Client: The target is small ribosomal subunit protein bS6 from a Dehalococcoidia bacterium: MRDYELVFIVRPDLEDEAVQGLIDRVAGLIREYGGEVKKVEPWGRRKFAYFINRYREGYYVLMQFVLNARRVADLERWLLLNEDVVRHLIVRLDEVALKAKGAPAEPAVASEAPEPEAAEVGAASTTEE

The starting minibinder is: SPEQEAKKRRLGRKYLKKLKKLLKKKGYSDSFAPLEVKMAMEAKTAKEFEERMEAVLKVLKEQ

The two are predicted to dock like this:
């Protein structure tokens, strides 16, 4: 089990209830996958500084969660296939960041770089070159 | 172009730090910063990437 952050952007033309439903669905998936949602922070609708997928704005959502690294790929696939999600990113939280947020974390933070499978989805920041 | 990608990656680390600092100052989670950088990386050139990142910083300062 590892700590993750998901940030995603919802298309702006959904009604607020549909946006909340999507947020709830994603949180529910994390729990169905055996994880725990620690935080949900909706930023709301914000204008982009430039066009993204022909949109001038999007609805930003942050989630922090605990999930088995092997199940993060399932969550990522679901987000990629969902037409209402404009963009997303899942990053693994290092233990220093968890300690700063008051969560119980081990002080030894493992770098994502030493993962045996360089493309392991559970280490979302491995999307770097 | 691999050269443009490498330059964007180096600049991206710089802008990631800048964006995280600004978000913290505004009382927001700095967790939005990596996504903003990732989206700006869709720019083909390092110059356009910089322009996008400067525009993001400007918009955030105004919000």
């Amino acid at each position: 089990m590892r700590d993750y952050e998901l940030v995603f952007i919802v298309r702006p033309d959904l009604e607020d209830e549909a946006v909340q439903g999507l947020i709830d669905r994603v949180a529910g998936l994390i729990r169905e996958y055996g994880g725990e949602v620690k935080k949900v922070e909706p930023w709301g609708r914000r204008k982009f500084a430039y066009f993204i997928n022909r949109y001038r704005e999007g609805y930003y959502v942050l989630m922090q969660f605990v999930l088995n690294a092997r199940r993060v790929a399932d969550l990522e696939r679901w987000l990629l296939l969902n037409e209402d999600v404009v963009r997303h990113l899942i990053v693994r939280l290092d233990e220093v960041a968890l300690k700063a947020k008051g969560a119980p974390a081990e002080p030894a933070v493992a770098s994502e770089a030493p993962e045996p499978e360089a493309a392991e989805v559970g280490a979302a920041s491995t999307t770097e070159e | 172009s691999p050269e443009q990608e490498a330059k964007k990656r180096r600049l991206g680390r710089k802008y990631l730090k800048k964006l995280k600092k600004l978000l913290k100052k505004k009382g927001y989670s700095d967790s939005f910063a990596p996504l903003e950088v990732k989206m700006a990386m869709e720019a083909k050139t390092a110059k356009e990437f910089e322009e996008r990142m400067e525009a993001v910083l400007k918009v955030l300062k105004e919000q």

Consultant: All the structures and binding changes we discuss are computed, not measured.

Client: What does p.Met39Gln + p.Ala40Gly do to the binder?

Consultant: It is predicted to bind much more weakly, and no reliable bound structure emerges. In the binder's second helix, Met39 lies against target Ile9, Ile52 and Arg87, while the Ala40 backbone hydrogen-bonds to target Tyr50. Glutamine brings a polar group to a largely greasy patch, and glycine may loosen the helix. The starting sequence remains the working design.

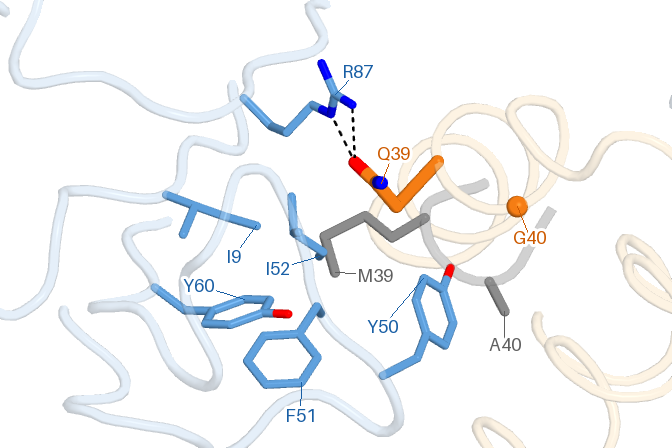
Binder changes p.Met39Gln + p.Ala40Gly near target Ile9, Tyr50, Ile52 and Arg87, with old side chains gray, new ones orange and target residues blue. Dashes in these pictures mark polar contacts in a single prediction; some don't hold up in repeat predictions, and the text doesn't count them.

Client: And p.Lys8Met + p.Glu36Leu + p.Met39Gln?

Consultant: That is computed to be strongly unfavorable, again without a trustworthy placement. Binder Lys8, in the first helix, has no lasting target contact, but leucine cannot make Glu36's hydrogen bond to target Tyr60. Gln39 appears in both trials, making it a suspect, though it is never tested alone.

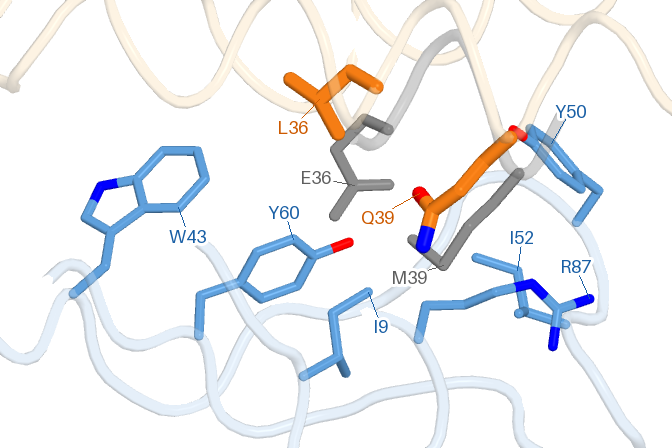
Binder changes p.Met39Gln + p.Glu36Leu beside target Ile9, Tyr50, Ile52 and Tyr60.

Client: How about p.Glu5Pro + p.Leu35Phe?

Consultant: The pair is predicted to bind worse. Binder Leu35, in the second helix, nestles against target Val7, Ile9, His88 and Leu89. Phenylalanine keeps these and also reaches target Tyr60 and Arg87, but the binder moves. The ring may be too bulky, or Pro5, away from the interface, may disturb the first helix.

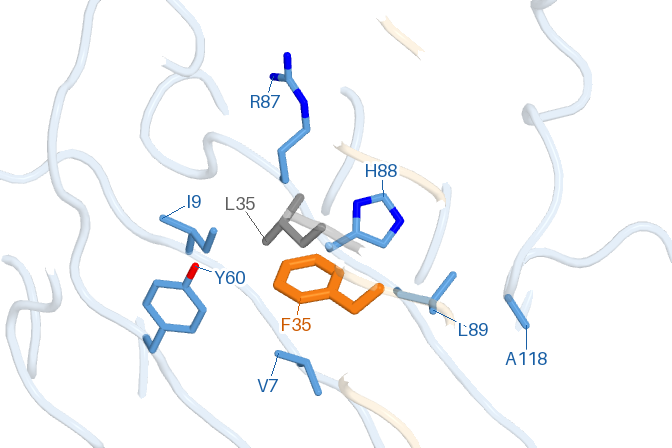
Binder change p.Leu35Phe among target Val7, Ile9, Tyr60, His88 and Leu89.

Client: What about p.Arg9Ile + p.Met39Leu?

Consultant: Binding is predicted to be weaker. Binder position 9 stays clear of the target. Leu39 retains target Ile52 and Arg87 but loses Ile9, and binder Ser31 and Leu35 slip off target Leu62 and His88, respectively. Leucine's shape may fit less well here.

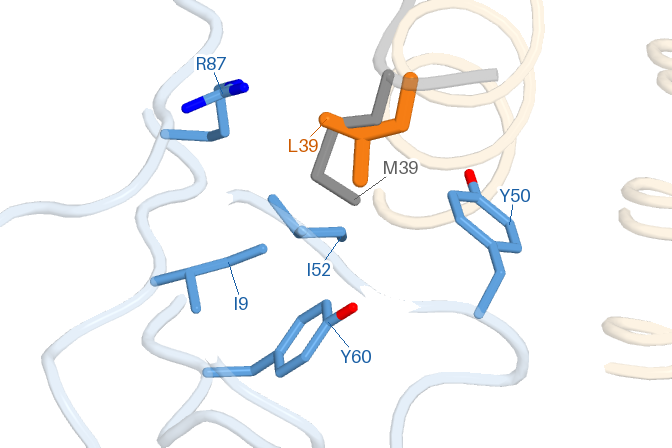
Binder change p.Met39Leu near target Ile9, Ile52 and Arg87.

Client: Next is p.Arg9Met + p.Ser29Ile + p.Phe32Ala.

Consultant: This is predicted to bind far worse. Binder Phe32, in the second helix, spreads across target Val7, Trp43, Tyr60, Val61 and Leu62, whereas alanine touches only Trp43 and Tyr60. Binder loop position 29 also loses its faint contacts. Removing the ring probably leaves a hydrophobic surface poorly covered, and a new salt bridge from binder Asp30 to target Arg46 does not compensate.

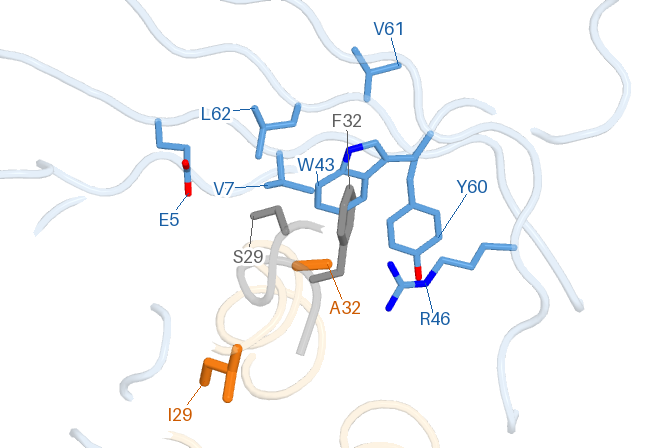
Binder changes p.Phe32Ala + p.Ser29Ile beside target Val7, Trp43, Tyr60 and Leu62.

Client: What happens with p.Tyr28Leu + p.Ala40Lys?

Consultant: It is computed to be highly unfavorable, leaving the binding mode uncertain. Binder Tyr28, in the loop before the second helix, rests on target Trp43. Leucine gives up that aromatic pairing, while lysine may crowd the close approach of binder position 40 to target Tyr50.

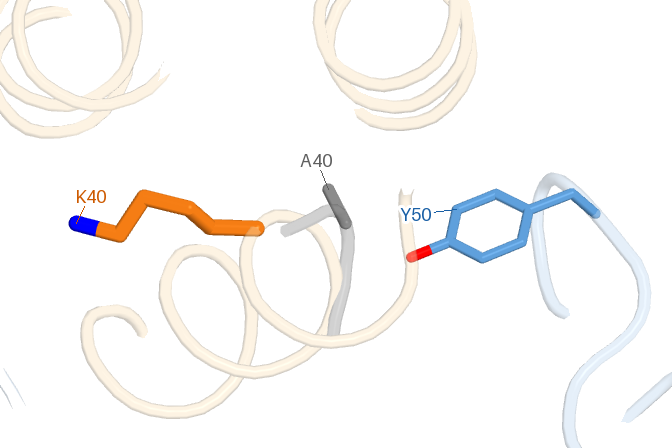
Binder change p.Ala40Lys near target Tyr50, with the variant superimposed on the earlier design's pose.

Client: And p.Phe32Asn + p.Arg52Val + p.Ala55Lys?

Consultant: The prediction is much weaker binding, with no dependable complex. Asparagine is small and polar for the surface Phe32 covers. In the binder's third helix, Arg52 leans on target Tyr50 and Ala55 grazes target Ala49, so all three changes could contribute.

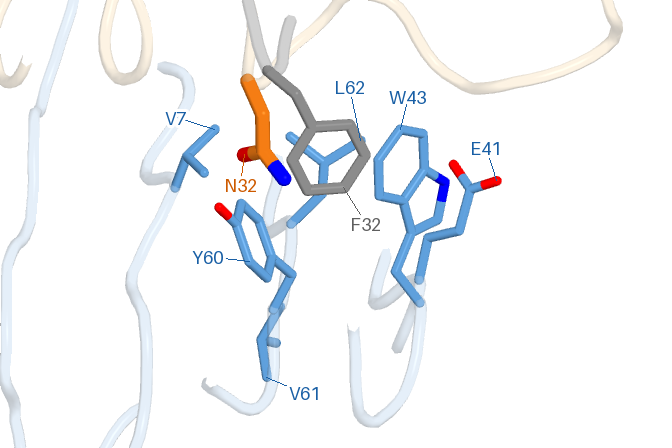
Binder change p.Phe32Asn near target Val7, Trp43, Tyr60 and Leu62, with the variant superimposed on the earlier design's pose.

Client: What of p.Ala40Thr + p.Ala55Ser + p.Val56Ile?

Consultant: These are predicted to bind far worse, and the binder cannot be placed with confidence. Binder Ala40, Ala55 and Val56 face the target loop carrying Ala49 and Tyr50. Each replacement is a little larger, so I suspect there is little spare room.

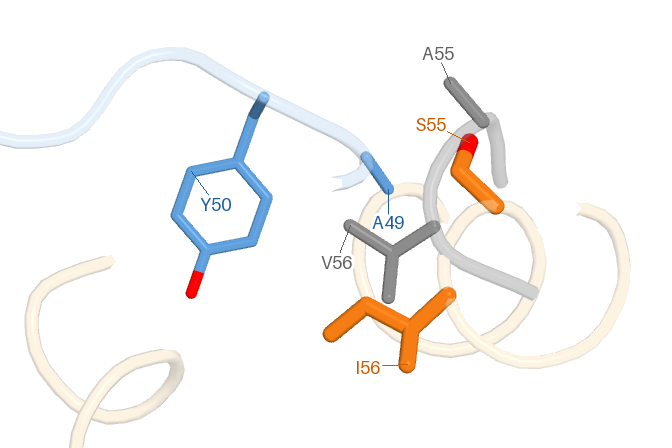
Binder changes p.Val56Ile + p.Ala55Ser beside target Ala49 and Tyr50.

Client: How does p.Glu36Gln + p.Met39Ile fare?

Consultant: It is predicted to bind more tightly and becomes the working design. Gln36 gives up the hydrogen bond to target Tyr60, only brushing that ring and Tyr50. Ile39 exchanges target Ile9 for Tyr50 while keeping Ile52 and Arg87. As the binder resettles, its Tyr28 and Ser29 gain hydrogen bonds to target Arg46 and Glu5, respectively. Isoleucine may suit this hydrophobic patch, though the two changes cannot be separated. Since Ile39 also leaves target Ile9, that loss alone cannot explain the Leu39 trial.

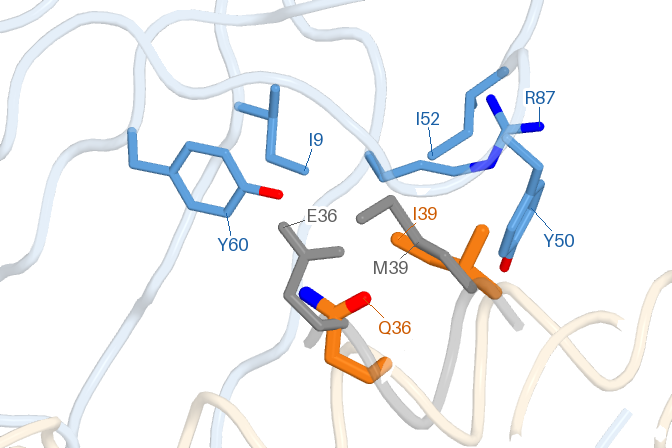
Binder changes p.Met39Ile + p.Glu36Gln beside target Tyr50, Ile52, Tyr60 and Arg87.

Client: From there, what does p.Phe32Val + p.Gln36His do?

Consultant: It is predicted to bind much worse. Val32 keeps target Trp43 but cannot reach Val7 or Tyr60, while His36 makes the same glancing contacts as glutamine. The smaller side chain at 32 is the likelier cause.

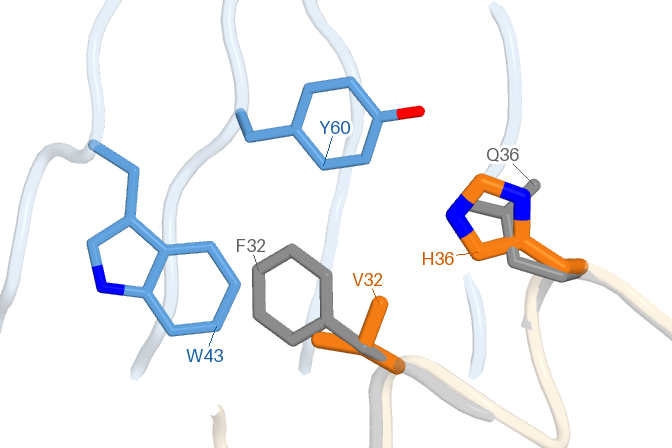
Binder changes p.Phe32Val + p.Gln36His near target Trp43 and Tyr60, with the old binder superimposed on the new pose.

Client: And p.Ser29Ile + p.Ser31Tyr + p.Phe32His?

Consultant: That is computed to be very unfavorable, and the binder docks differently. Both binder serines lose their hydrogen bonds to target Glu5. Tyr31 bonds to the target's Lys47 backbone instead, while His32 bonds to Glu5 and leaves Tyr60. Tyrosine may be too large for serine's place, and histidine too polar for phenylalanine's.

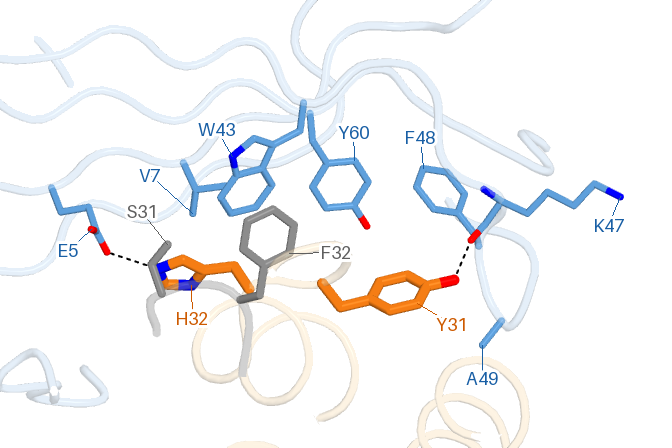
Binder changes p.Phe32His + p.Ser31Tyr with target Glu5, Trp43, Lys47 and Tyr60, the old binder superimposed on the new pose.

Client: What about p.Leu23His + p.Ser31Glu?

Consultant: Much weaker binding is predicted. At the start of the second helix, Glu31 puts a negative charge beside target Glu5, where serine offers hydrogen bonds, so repulsion is plausible. Binder Tyr28 and Ser29 lose their hydrogen bonds too. Position 23 makes no lasting target contact, though histidine could unsettle the binder's fold.

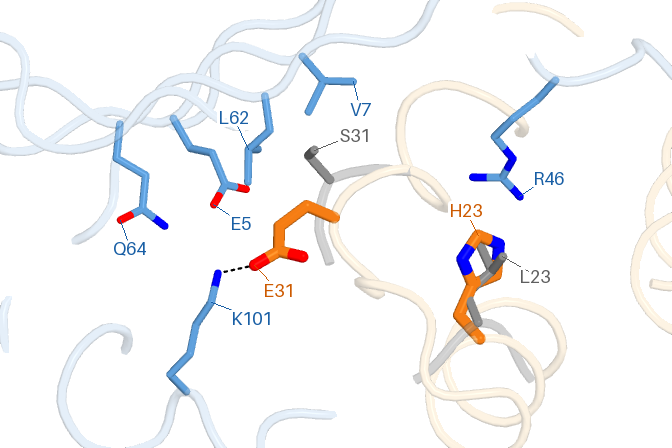
Binder changes p.Ser31Glu + p.Leu23His with target Glu5, Val7 and Leu62, the old binder superimposed on the new pose.

Client: Then p.Asp30Glu + p.Glu42Ala?

Consultant: This is predicted to bind far more weakly. Binder Asp30 only skims target Glu5, but Glu42, further along the second helix, forms a salt bridge with target Arg87. Alanine removes it, which probably matters more.

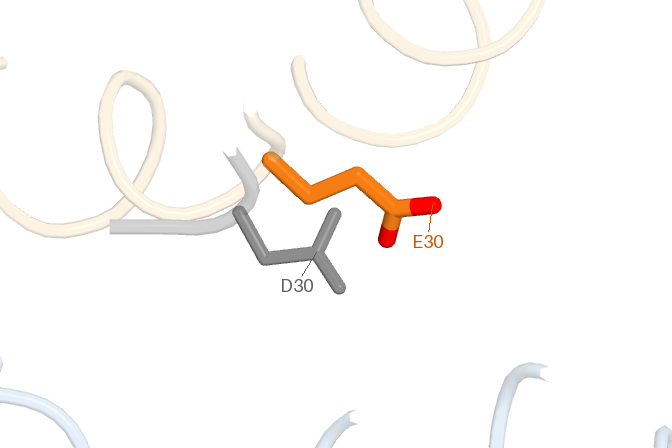
Binder change p.Asp30Glu, with the old binder superimposed on the new pose and no target residue near enough to draw.

Client: And p.Lys20Arg + p.Glu42Lys?

Consultant: It is computed to be strongly unfavorable. The change at 20 is conservative and off the interface, whereas Lys42 replaces attraction to target Arg87 with a like charge. Together with the alanine trial, this suggests an acid is valuable there.

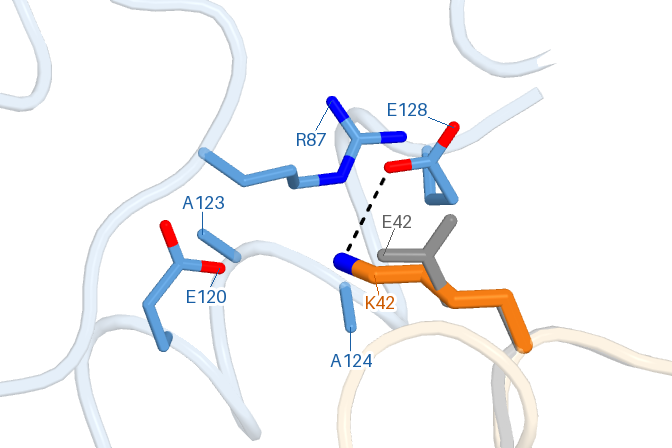
Binder change p.Glu42Lys near target Arg87, with the old binder superimposed on the new pose.

Client: How about p.Phe32Ile + p.Ala55Leu?

Consultant: The pair is predicted to bind worse, though less severely than the other trials replacing Phe32. Ile32 still meets target Val7, Trp43 and Tyr60, and Leu55 still just grazes target Ala49. The binder shifts, and its Tyr28 loses the hydrogen bond to target Arg46. A sizable hydrophobic side chain may partly substitute for the ring.

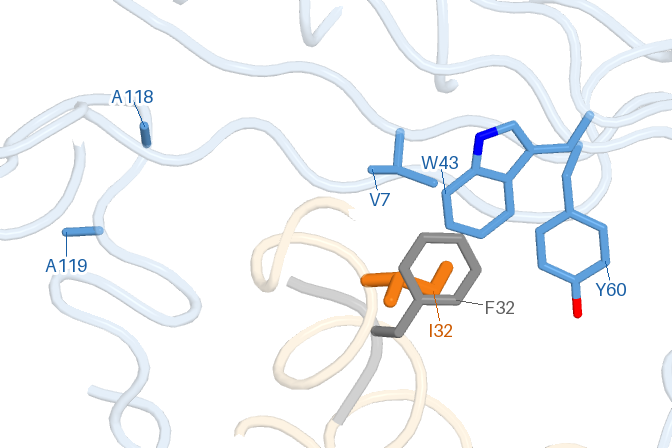
Binder change p.Phe32Ile beside target Val7, Trp43 and Tyr60.

Client: What does p.Ser29Pro + p.Pro34Lys + p.Val59His do?

Consultant: It is predicted to bind better, so it becomes the working design. Pro29 trades serine's contacts with target Glu5 and Leu62 for a place against Trp43. Lys34 touches target Leu89 more lightly than proline, but may steady the second helix. In the third helix, Val59 meets only target Ala49, whereas His59 also lies along Lys47 and Phe48 and hydrogen-bonds to the Lys47 backbone. That added reach is an appealing explanation, but no variant isolates it.

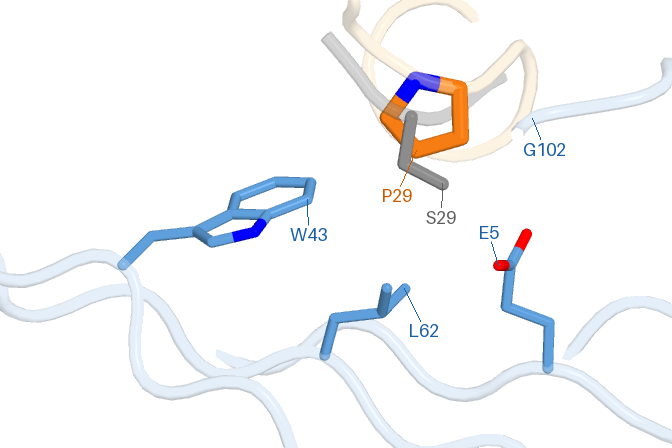
Binder change p.Ser29Pro near target Glu5, Trp43 and Leu62, with the old binder superimposed on the new pose.

Client: And p.Tyr28Ile + p.Ile39Val on that design?

Consultant: Predicted binding is essentially unchanged, and the working design stays. Ile28 keeps target Trp43 but loses Arg46, and Val39 keeps target Ile52 and Arg87 but loses Tyr50. Those lost contacts appear dispensable here, unless the changes offset each other.

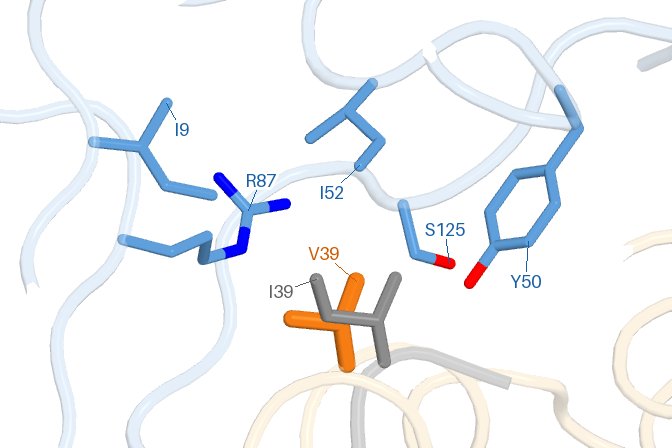
Binder change p.Ile39Val beside target Tyr50, Ile52 and Arg87.

Client: What about p.Asp30Tyr + p.Ser31Lys + p.Arg52Leu?

Consultant: It is predicted to bind more weakly. Lys31 replaces serine's hydrogen bond to target Glu5 with a salt bridge and reaches target Val91. Tyr30 stays off the target, Leu52 still rests on target Tyr50, and binder Leu35 loses target His88. The contacts do not clearly explain the decline.

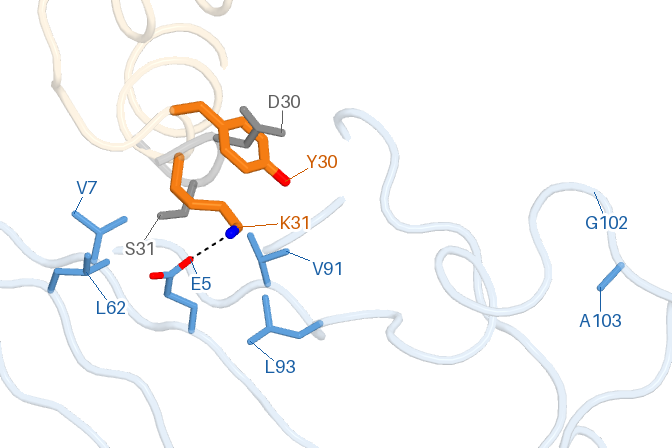
Binder changes p.Ser31Lys + p.Asp30Tyr near target Glu5, Leu62 and Val91.

Client: Which design is best overall?

Consultant: The one carrying p.Ser29Pro + p.Pro34Lys + p.Glu36Gln + p.Met39Ile + p.Val59His. It is predicted to bind much more tightly than the start, with a confidently modelled interface.

Its sequence is: SPEQEAKKRRLGRKYLKKLKKLLKKKGYPDSFAKLQVKIAMEAKTAKEFEERMEAVLKHLKEQ

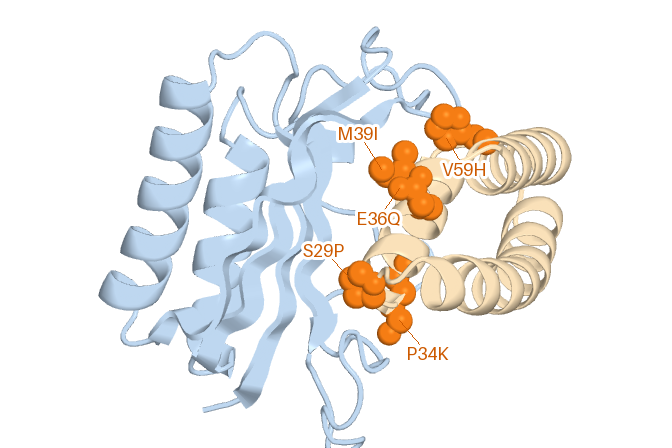
The final complex, with the target pale blue, the binder pale orange and side chains that differ from the start as orange spheres.

Client: So what does this target want from a binder?

Consultant: The predictions favor a hydrophobic face on the second helix: Phe32 against target Tyr60, Leu35 against target Val7, Ile9, His88 and Leu89, and isoleucine or valine at 39 against target Ile52 and Arg87. Around it, they favor small, polar Ser31 by target Glu5 and acidic Glu42 by target Arg87, while binder Lys38 bonds to the target's His88 backbone.

At the edges, the best design covers target Trp43 with Tyr28 and Pro29, and the target's Lys47 to Tyr50 stretch with Arg52, Val56 and His59. Because changes come in groups, individual preferences remain inferences. The predictions argue against small or polar residues at 32, glutamine at 39, replacing Ala40, losing the acid at 42, and putting like charges beside target Glu5 or Arg87.